# Shaping a minibinder against a Moraxella helix-turn-helix protein

We began with an 88-residue minibinder that laid its first two helices against a helix-turn-helix domain-containing protein from Moraxella. Every structure and binding effect described here was computed, and none was measured.

The target: MVFNAIMRIIMQAMQILRKLKAEYGINPTQVAKRTGITQSTVQRIYTGQTKDCRSSNYHKIKDLYEQTKTPSGN

The starting design: SEQEEIIEILEQMFAVLEDASDETASNILDLMLELLEEIEGVRFSDAQKRTLAEFARRVARLARTSKSPRNRRRYRRIYRRIQRLISQ

Modelled complex:
């Protein structure tokens, strides 16, 4: 169901943002800077205020989290 | 399955709710009520109903500890909606 898929993306993006802040100290403002997503959009995702999270924004946030977990440098 | 997906979404919502500000909690509760309305009539297995019962216990605890009367009413609505899913 399309509604469930949209809701899952929203909740996954929100969860990643919370992990970035809790685990690495990267707050929504810093996420916006690093991903190029507007600060207002990241903040709305972070607080659950949006009912639509674009797939491109989800992937940018996810990519930042994966890069933070496994930094290039070995 | 659709049922497994719904349970995963609910788990994610409860995980955020337990540590959320009142504003974030209010937004999540609105999304949760929309989800529960959308899935009205979805049938769950007996094992999944036991998981839903765990969610009902978590929302009851959140209702008892919430300092927001508005959020307490929403928690009670969610509790009733989850119990309805368990009963069908």
């Amino acid at each position: 169901m399309v509604f469930n898929a949209i809701m899952r993306i929203i909740m996954q993006a929100m969860q990643i943002l919370r992990k970035l802040k809790a685990e690495y100290g990267i707050n929504p403002t810093q996420v916006a800077k690093r991903t190029g997503i507007t600060q207002s959009t990241v903040q709305r995702i972070y607080t659950g205020q949006t009912k639509d999270c674009r797939s491109s924004n989800y992937h940018k946030i996810k990519d930042l989290y994966e890069q933070t977990k496994t930094p290039s440098g070995n | 399955s659709e049922q497994e997906e719904i349970i995963e979404i609910l788990e994610q919502m409860f995980a955020v709710l337990e540590d959320a500000s009142d504003e974030t909690a209010s937004n999540i509760l609105d999304l949760m009520l929309e989800l529960l309305e959308e899935i009205e009539g979805v049938r769950f297995s007996d094992a999944q109903k036991r998981t839903l019962a765990e969610f009902a216990r978590r929302v009851a605890r959140l209702a008892r500890t919430s300092k927001s009367p508005r959020n307490r009413r929403r928690y009670r609505r969610i509790y009733r909606r989850i119990q309805r899913l368990i009963s069908q």

The binder's first helix ran along the target's Met7, Met11 and Met14, with Arg8 and Arg18 nearby. Its second helix reached the target's Phe3 and the stretch from Thr47 to Lys51. Each variant was compared with the best design so far, which we call the reference.

## 1. Position 13

We first had leucine in place of Met13, a first-helix residue that lay against the target's Met7 and Met11. Applied to this binder, it was predicted to be highly detrimental to binding. No reliable pose emerged. Perhaps branched leucine could not follow a surface that flexible methionine fitted.

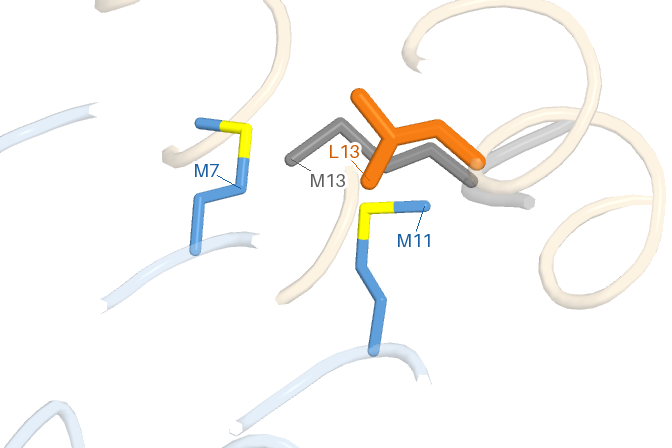
Leucine in place of Met13 near target Met7 and Met11, with the old side chain gray, the new one orange and the target's residues blue. In every panel, a dashed line is a polar contact in that particular model; the description keeps to bonds found in a majority of the models.

## 2. Position 28

Next came methionine in place of Ile28, which touched the target's Met11 and Met14 from the second helix. This was computed to be very unfavorable for binding. The complex could not be placed with confidence, suggesting that isoleucine's compact shape mattered beyond its hydrophobicity.

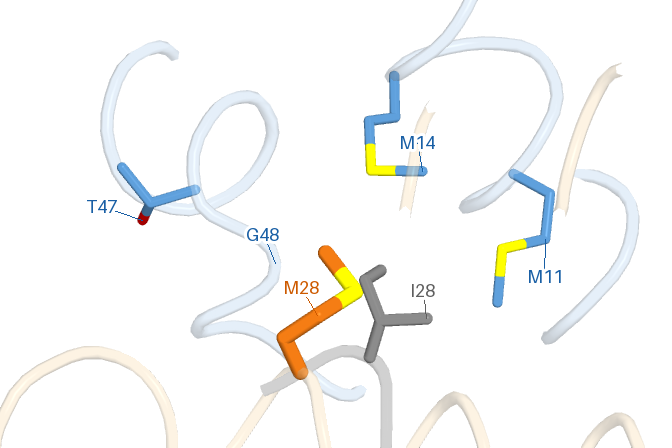
Methionine in place of Ile28, with target Met11, Met14, Thr47 and Gly48.

## 3. Position 31

This variant had valine in place of Leu31, a second-helix contact for the target's Met7. With valine present, the predicted hold loosened sharply. There was no trustworthy pose to inspect, but valine is shorter and less suited to helices, and either could have hurt.

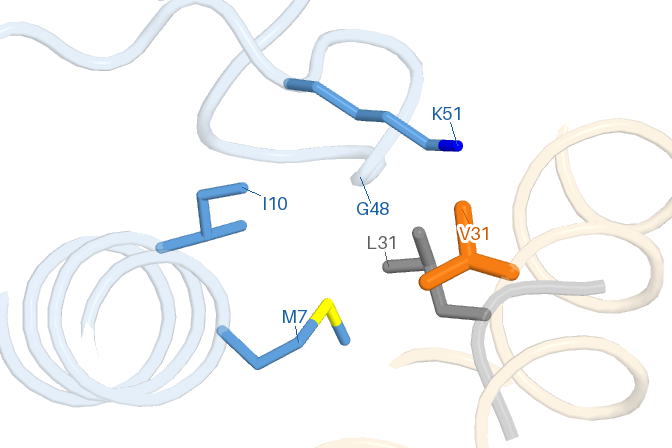
Valine in place of Leu31, with target Met7, Ile10, Gly48 and Lys51.

## 4. Position 27

Here we had threonine in place of Asn27, which hydrogen-bonded to the backbone of the target's Thr47 and touched Gly48 and Gln49. The substitution was predicted to be very harmful to binding. The pose became uncertain, possibly because threonine's hydroxyl could not reach as far as the amide had.

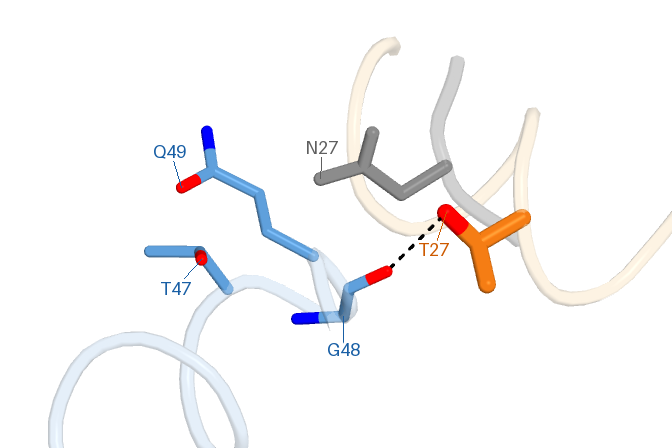
Threonine in place of Asn27, with target Thr47, Gly48 and Gln49.

## 5. Positions 5 and 24

We then had leucine in place of Glu5, which grazed the target's Asn4 and Arg8, and asparagine in place of Thr24, which rested against its Thr47. The pair was strongly unfavorable for modelled binding. No dependable pose appeared, and neither substitution could be blamed separately. The starting design remained the reference.

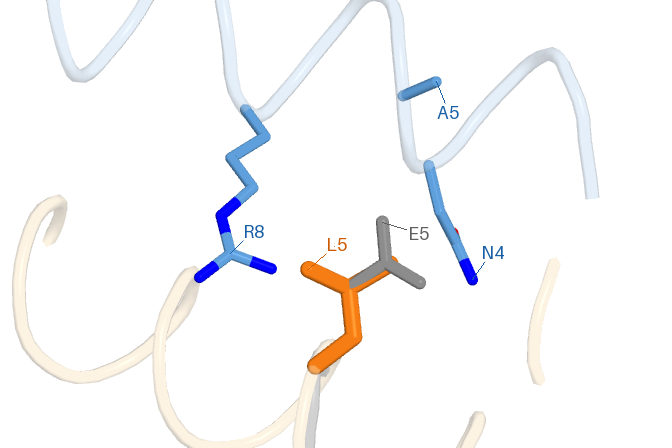
Leucine in place of Glu5, overlaid on the earlier design's pose, with target Asn4, Ala5 and Arg8.

## 6. Position 38

Late in the second helix came arginine in place of Glu38, which touched the target's Phe3. With arginine, the predicted hold tightened greatly, and this became the reference. Arg38 kept that contact, while the binder's Glu34 gained one with Phe3 and stopped leaning against the target's Lys51. An aromatic ring plausibly suited a positive neighbor better than a negative one.

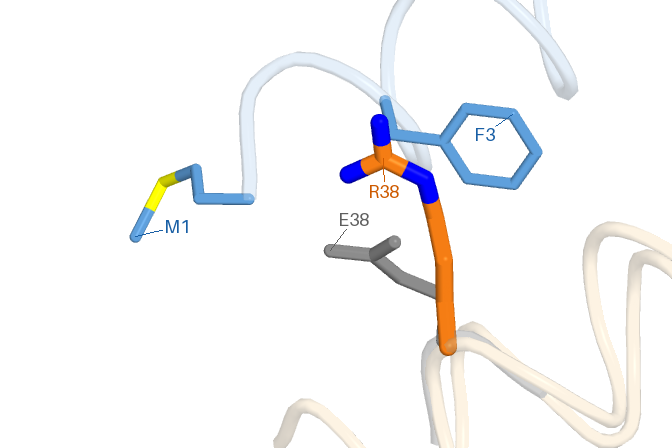
Arginine in place of Glu38, with target Met1 and Phe3.

## 7. Position 60

The third helix received arginine in place of Ala60, which had no lasting target contact. This was predicted to be neutral for binding and was not kept. Arginine made no lasting contact either, presumably lying too far away.

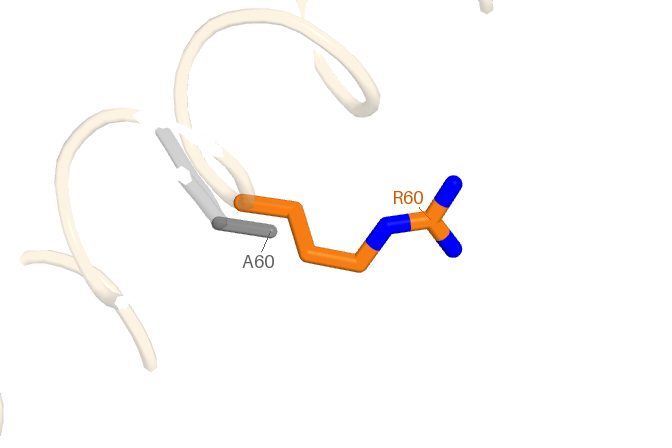
Arginine in place of Ala60, with no target residue close enough to draw.

## 8. Position 16

Back on the first helix, we had leucine in place of Val16, which met the target's Met14 and Arg18. Leucine was favorable for computed binding and entered the reference. It kept both contacts and added Met11, probably through its longer reach. That apparently outweighed losses elsewhere: the binder's Met13 left Met7, its Ile28 left Met11, and its Asp19 lost a salt bridge to Arg18.

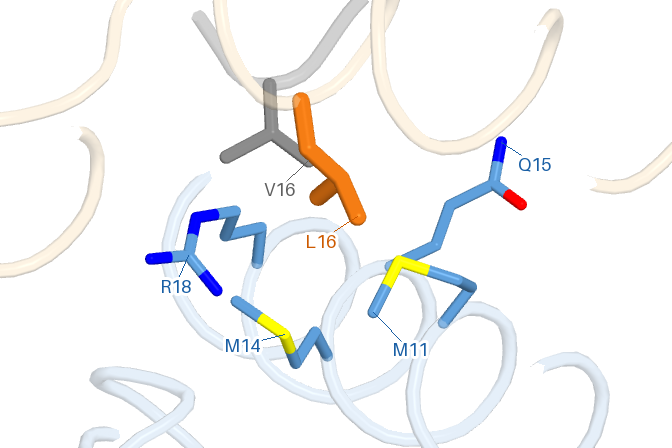
Leucine in place of Val16, with target Met11, Met14, Gln15 and Arg18.

## 9. Positions 16 and 87

This variant combined valine in place of Leu16, which touched the target's Met11, Met14 and Arg18, with alanine in place of Ser87, a fourth-helix residue without steady target contact. The predicted hold loosened, so the reference stood. Valine gave up Met11, the interactions lost with leucine returned, and Ala87 made no steady contact. This mirrored the previous variant, pointing to position 16, although alanine was never tested alone.

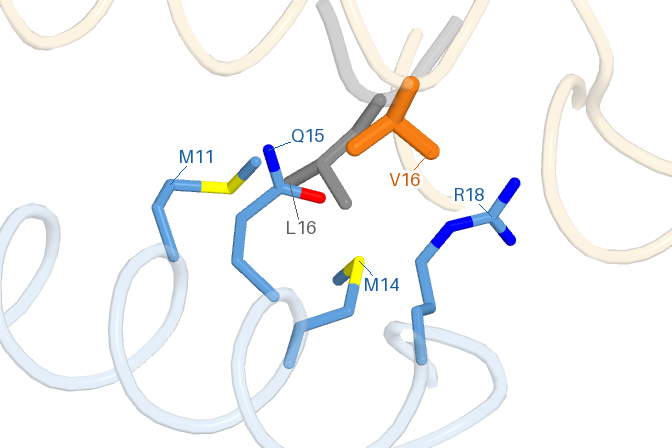
Valine in place of Leu16, with target Met11, Met14, Gln15 and Arg18.

## 10. Position 5

Next was aspartate in place of Glu5, which by now formed a salt bridge with the target's Arg8. It was predicted to be neutral and was not adopted. The shorter acid only brushed Arg8, suggesting that this bridge was dispensable.

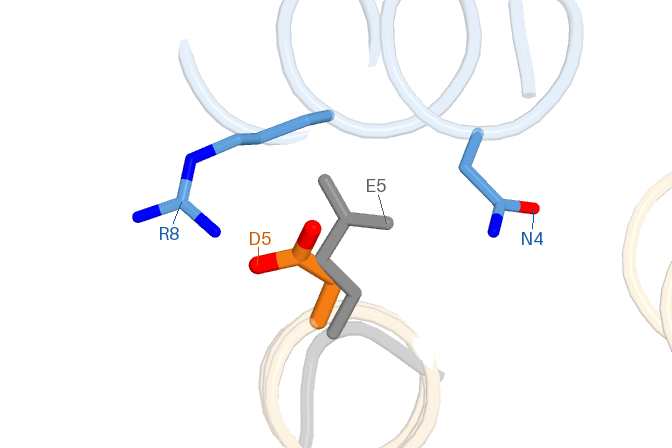
Aspartate in place of Glu5, with target Asn4 and Arg8.

## 11. Positions 5 and 16

We had lysine in place of Glu5, the partner of the target's Arg8, and phenylalanine in place of Leu16, beside its Met11, Met14 and Arg18. Together they were very unfavorable for predicted binding. Lysine put a positive charge beside Arg8, phenylalanine added Gln15, and the binder's Thr24 lost Thr47. Repulsion, bulk or both could have been responsible.

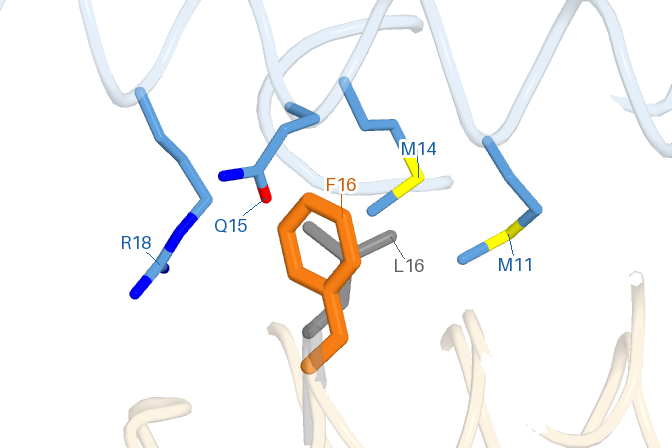
Phenylalanine in place of Leu16, with target Met11, Met14, Gln15 and Arg18.

## 12. Position 2

Near the binder's tip came glutamine in place of Glu2, which skimmed the target's Met1 and Asn4. The predicted hold stayed about the same, as did the reference. Glutamine made the same faint contacts, so the charge probably mattered little.

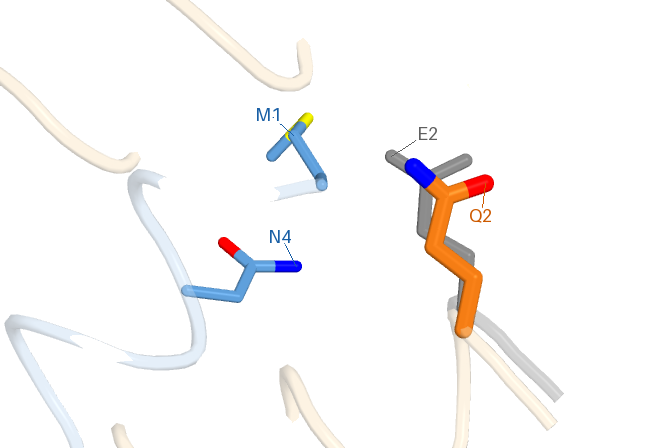
Glutamine in place of Glu2, with target Met1 and Asn4.

## 13. Position 5

Then we had tyrosine in place of Glu5, still salt-bridged to the target's Arg8. It was predicted to be detrimental to binding. Tyrosine hardly met Arg8. Since aspartate had lost the bridge harmlessly, the likelier cost was the missing negative charge or the ring's bulk.

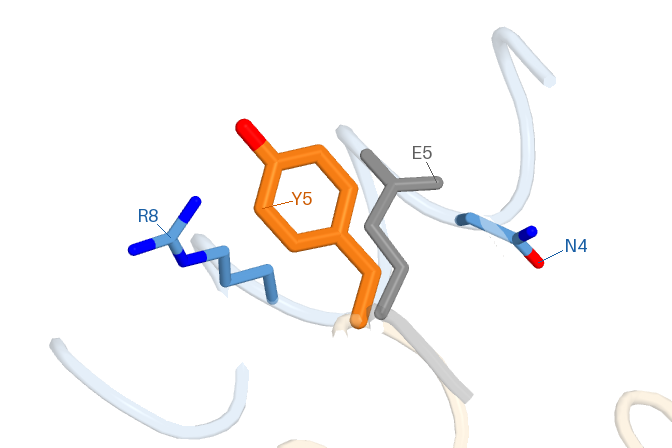
Tyrosine in place of Glu5, with target Asn4 and Arg8.

## 14. Position 12

This variant had isoleucine in place of Gln12, a first-helix neighbor of the target's Met11. It was neutral for modelled binding and was not retained. Isoleucine kept Met11 and added Gln15, but among other shifts the binder's Leu16 lost Met11, so gains and losses may have cancelled.

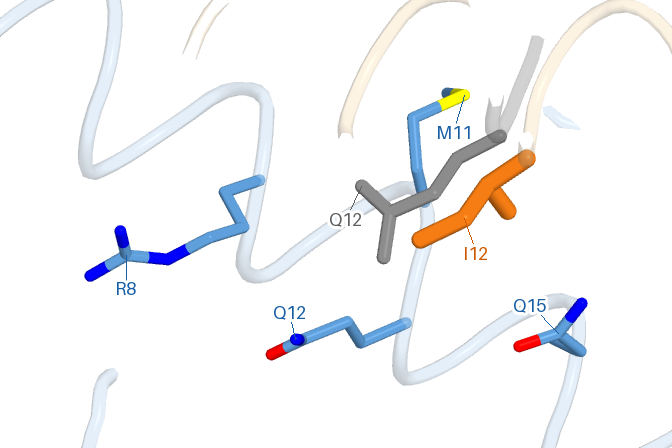
Isoleucine in place of Gln12, with target Arg8, Met11, Gln12 and Gln15.

## 15. Positions 5 and 12

Here aspartate in place of Glu5, the partner of the target's Arg8, joined methionine in place of Gln12, beside its Met11. With both present, the predicted hold tightened, and both entered the reference. Asp5 now bridged to Arg8, while Met12 spanned Arg8, Met11 and Gln15. Aspartate alone had been neutral, so methionine's flexible reach likely helped, though it may have needed the aspartate.

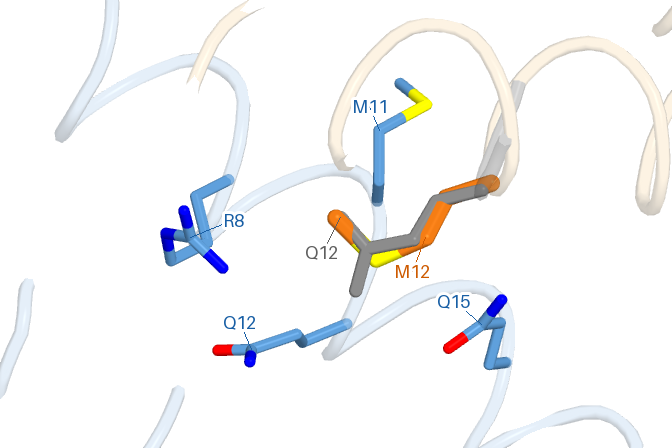
Methionine in place of Gln12, with target Arg8, Met11, Gln12 and Gln15.

## 16. Position 9

We also had lysine in place of Ile9, which nestled against the target's Asn4, Met7 and Arg8. It was predicted to be severely detrimental to binding. No credible pose was found, probably because a charge had replaced a hydrophobic contact right beside a positive arginine.

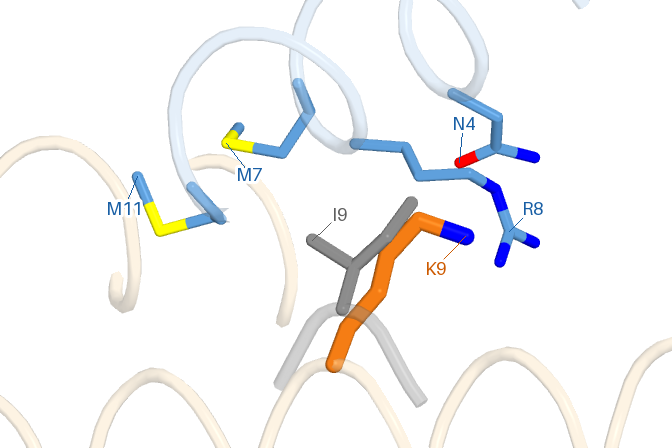
Lysine in place of Ile9, with target Asn4, Met7, Arg8 and Met11.

## What this target wanted

The best design was variant 15, carrying Asp5, Met12, Leu16 and Arg38. Its interface was modelled with confidence, and its predicted binding was far better than the starting design's.

The final design: SEQEDIIEILEMMFALLEDASDETASNILDLMLELLERIEGVRFSDAQKRTLAEFARRVARLARTSKSPRNRRRYRRIYRRIQRLISQ

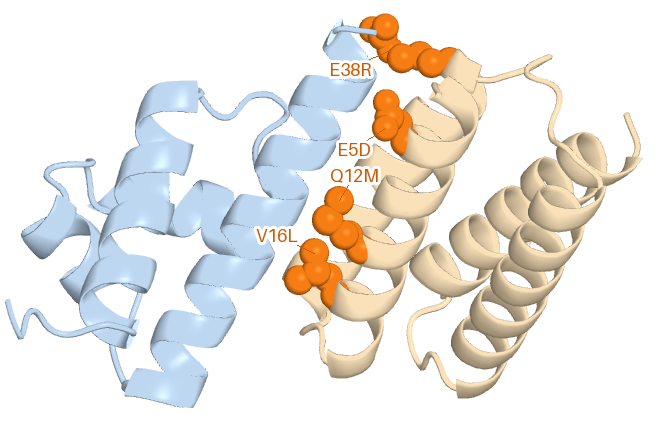
The final complex, with the target pale blue, the binder pale orange and the side chains that differ from the start as orange spheres.

The predictions favored closely fitted hydrophobic side chains over the target's Met7, Met11 and Met14, supplied by the binder's Ile9, Met12, Met13, Leu16, Ile28 and Leu31. Around these, they favored an acid at binder position 5 facing the target's Arg8, asparagine at 27 for the backbone of its Thr47, and arginine at 38 against its Phe3. The binder's Glu8 and Glu34 formed salt bridges to Arg8 and Lys51, but were never varied.

The predictions argued against lysine at binder position 9, tyrosine at 5, threonine at 27, valine at 16, and even the conservative swaps tried at 13, 28 and 31. On this methionine-rich surface, shape appeared to matter as much as hydrophobicity.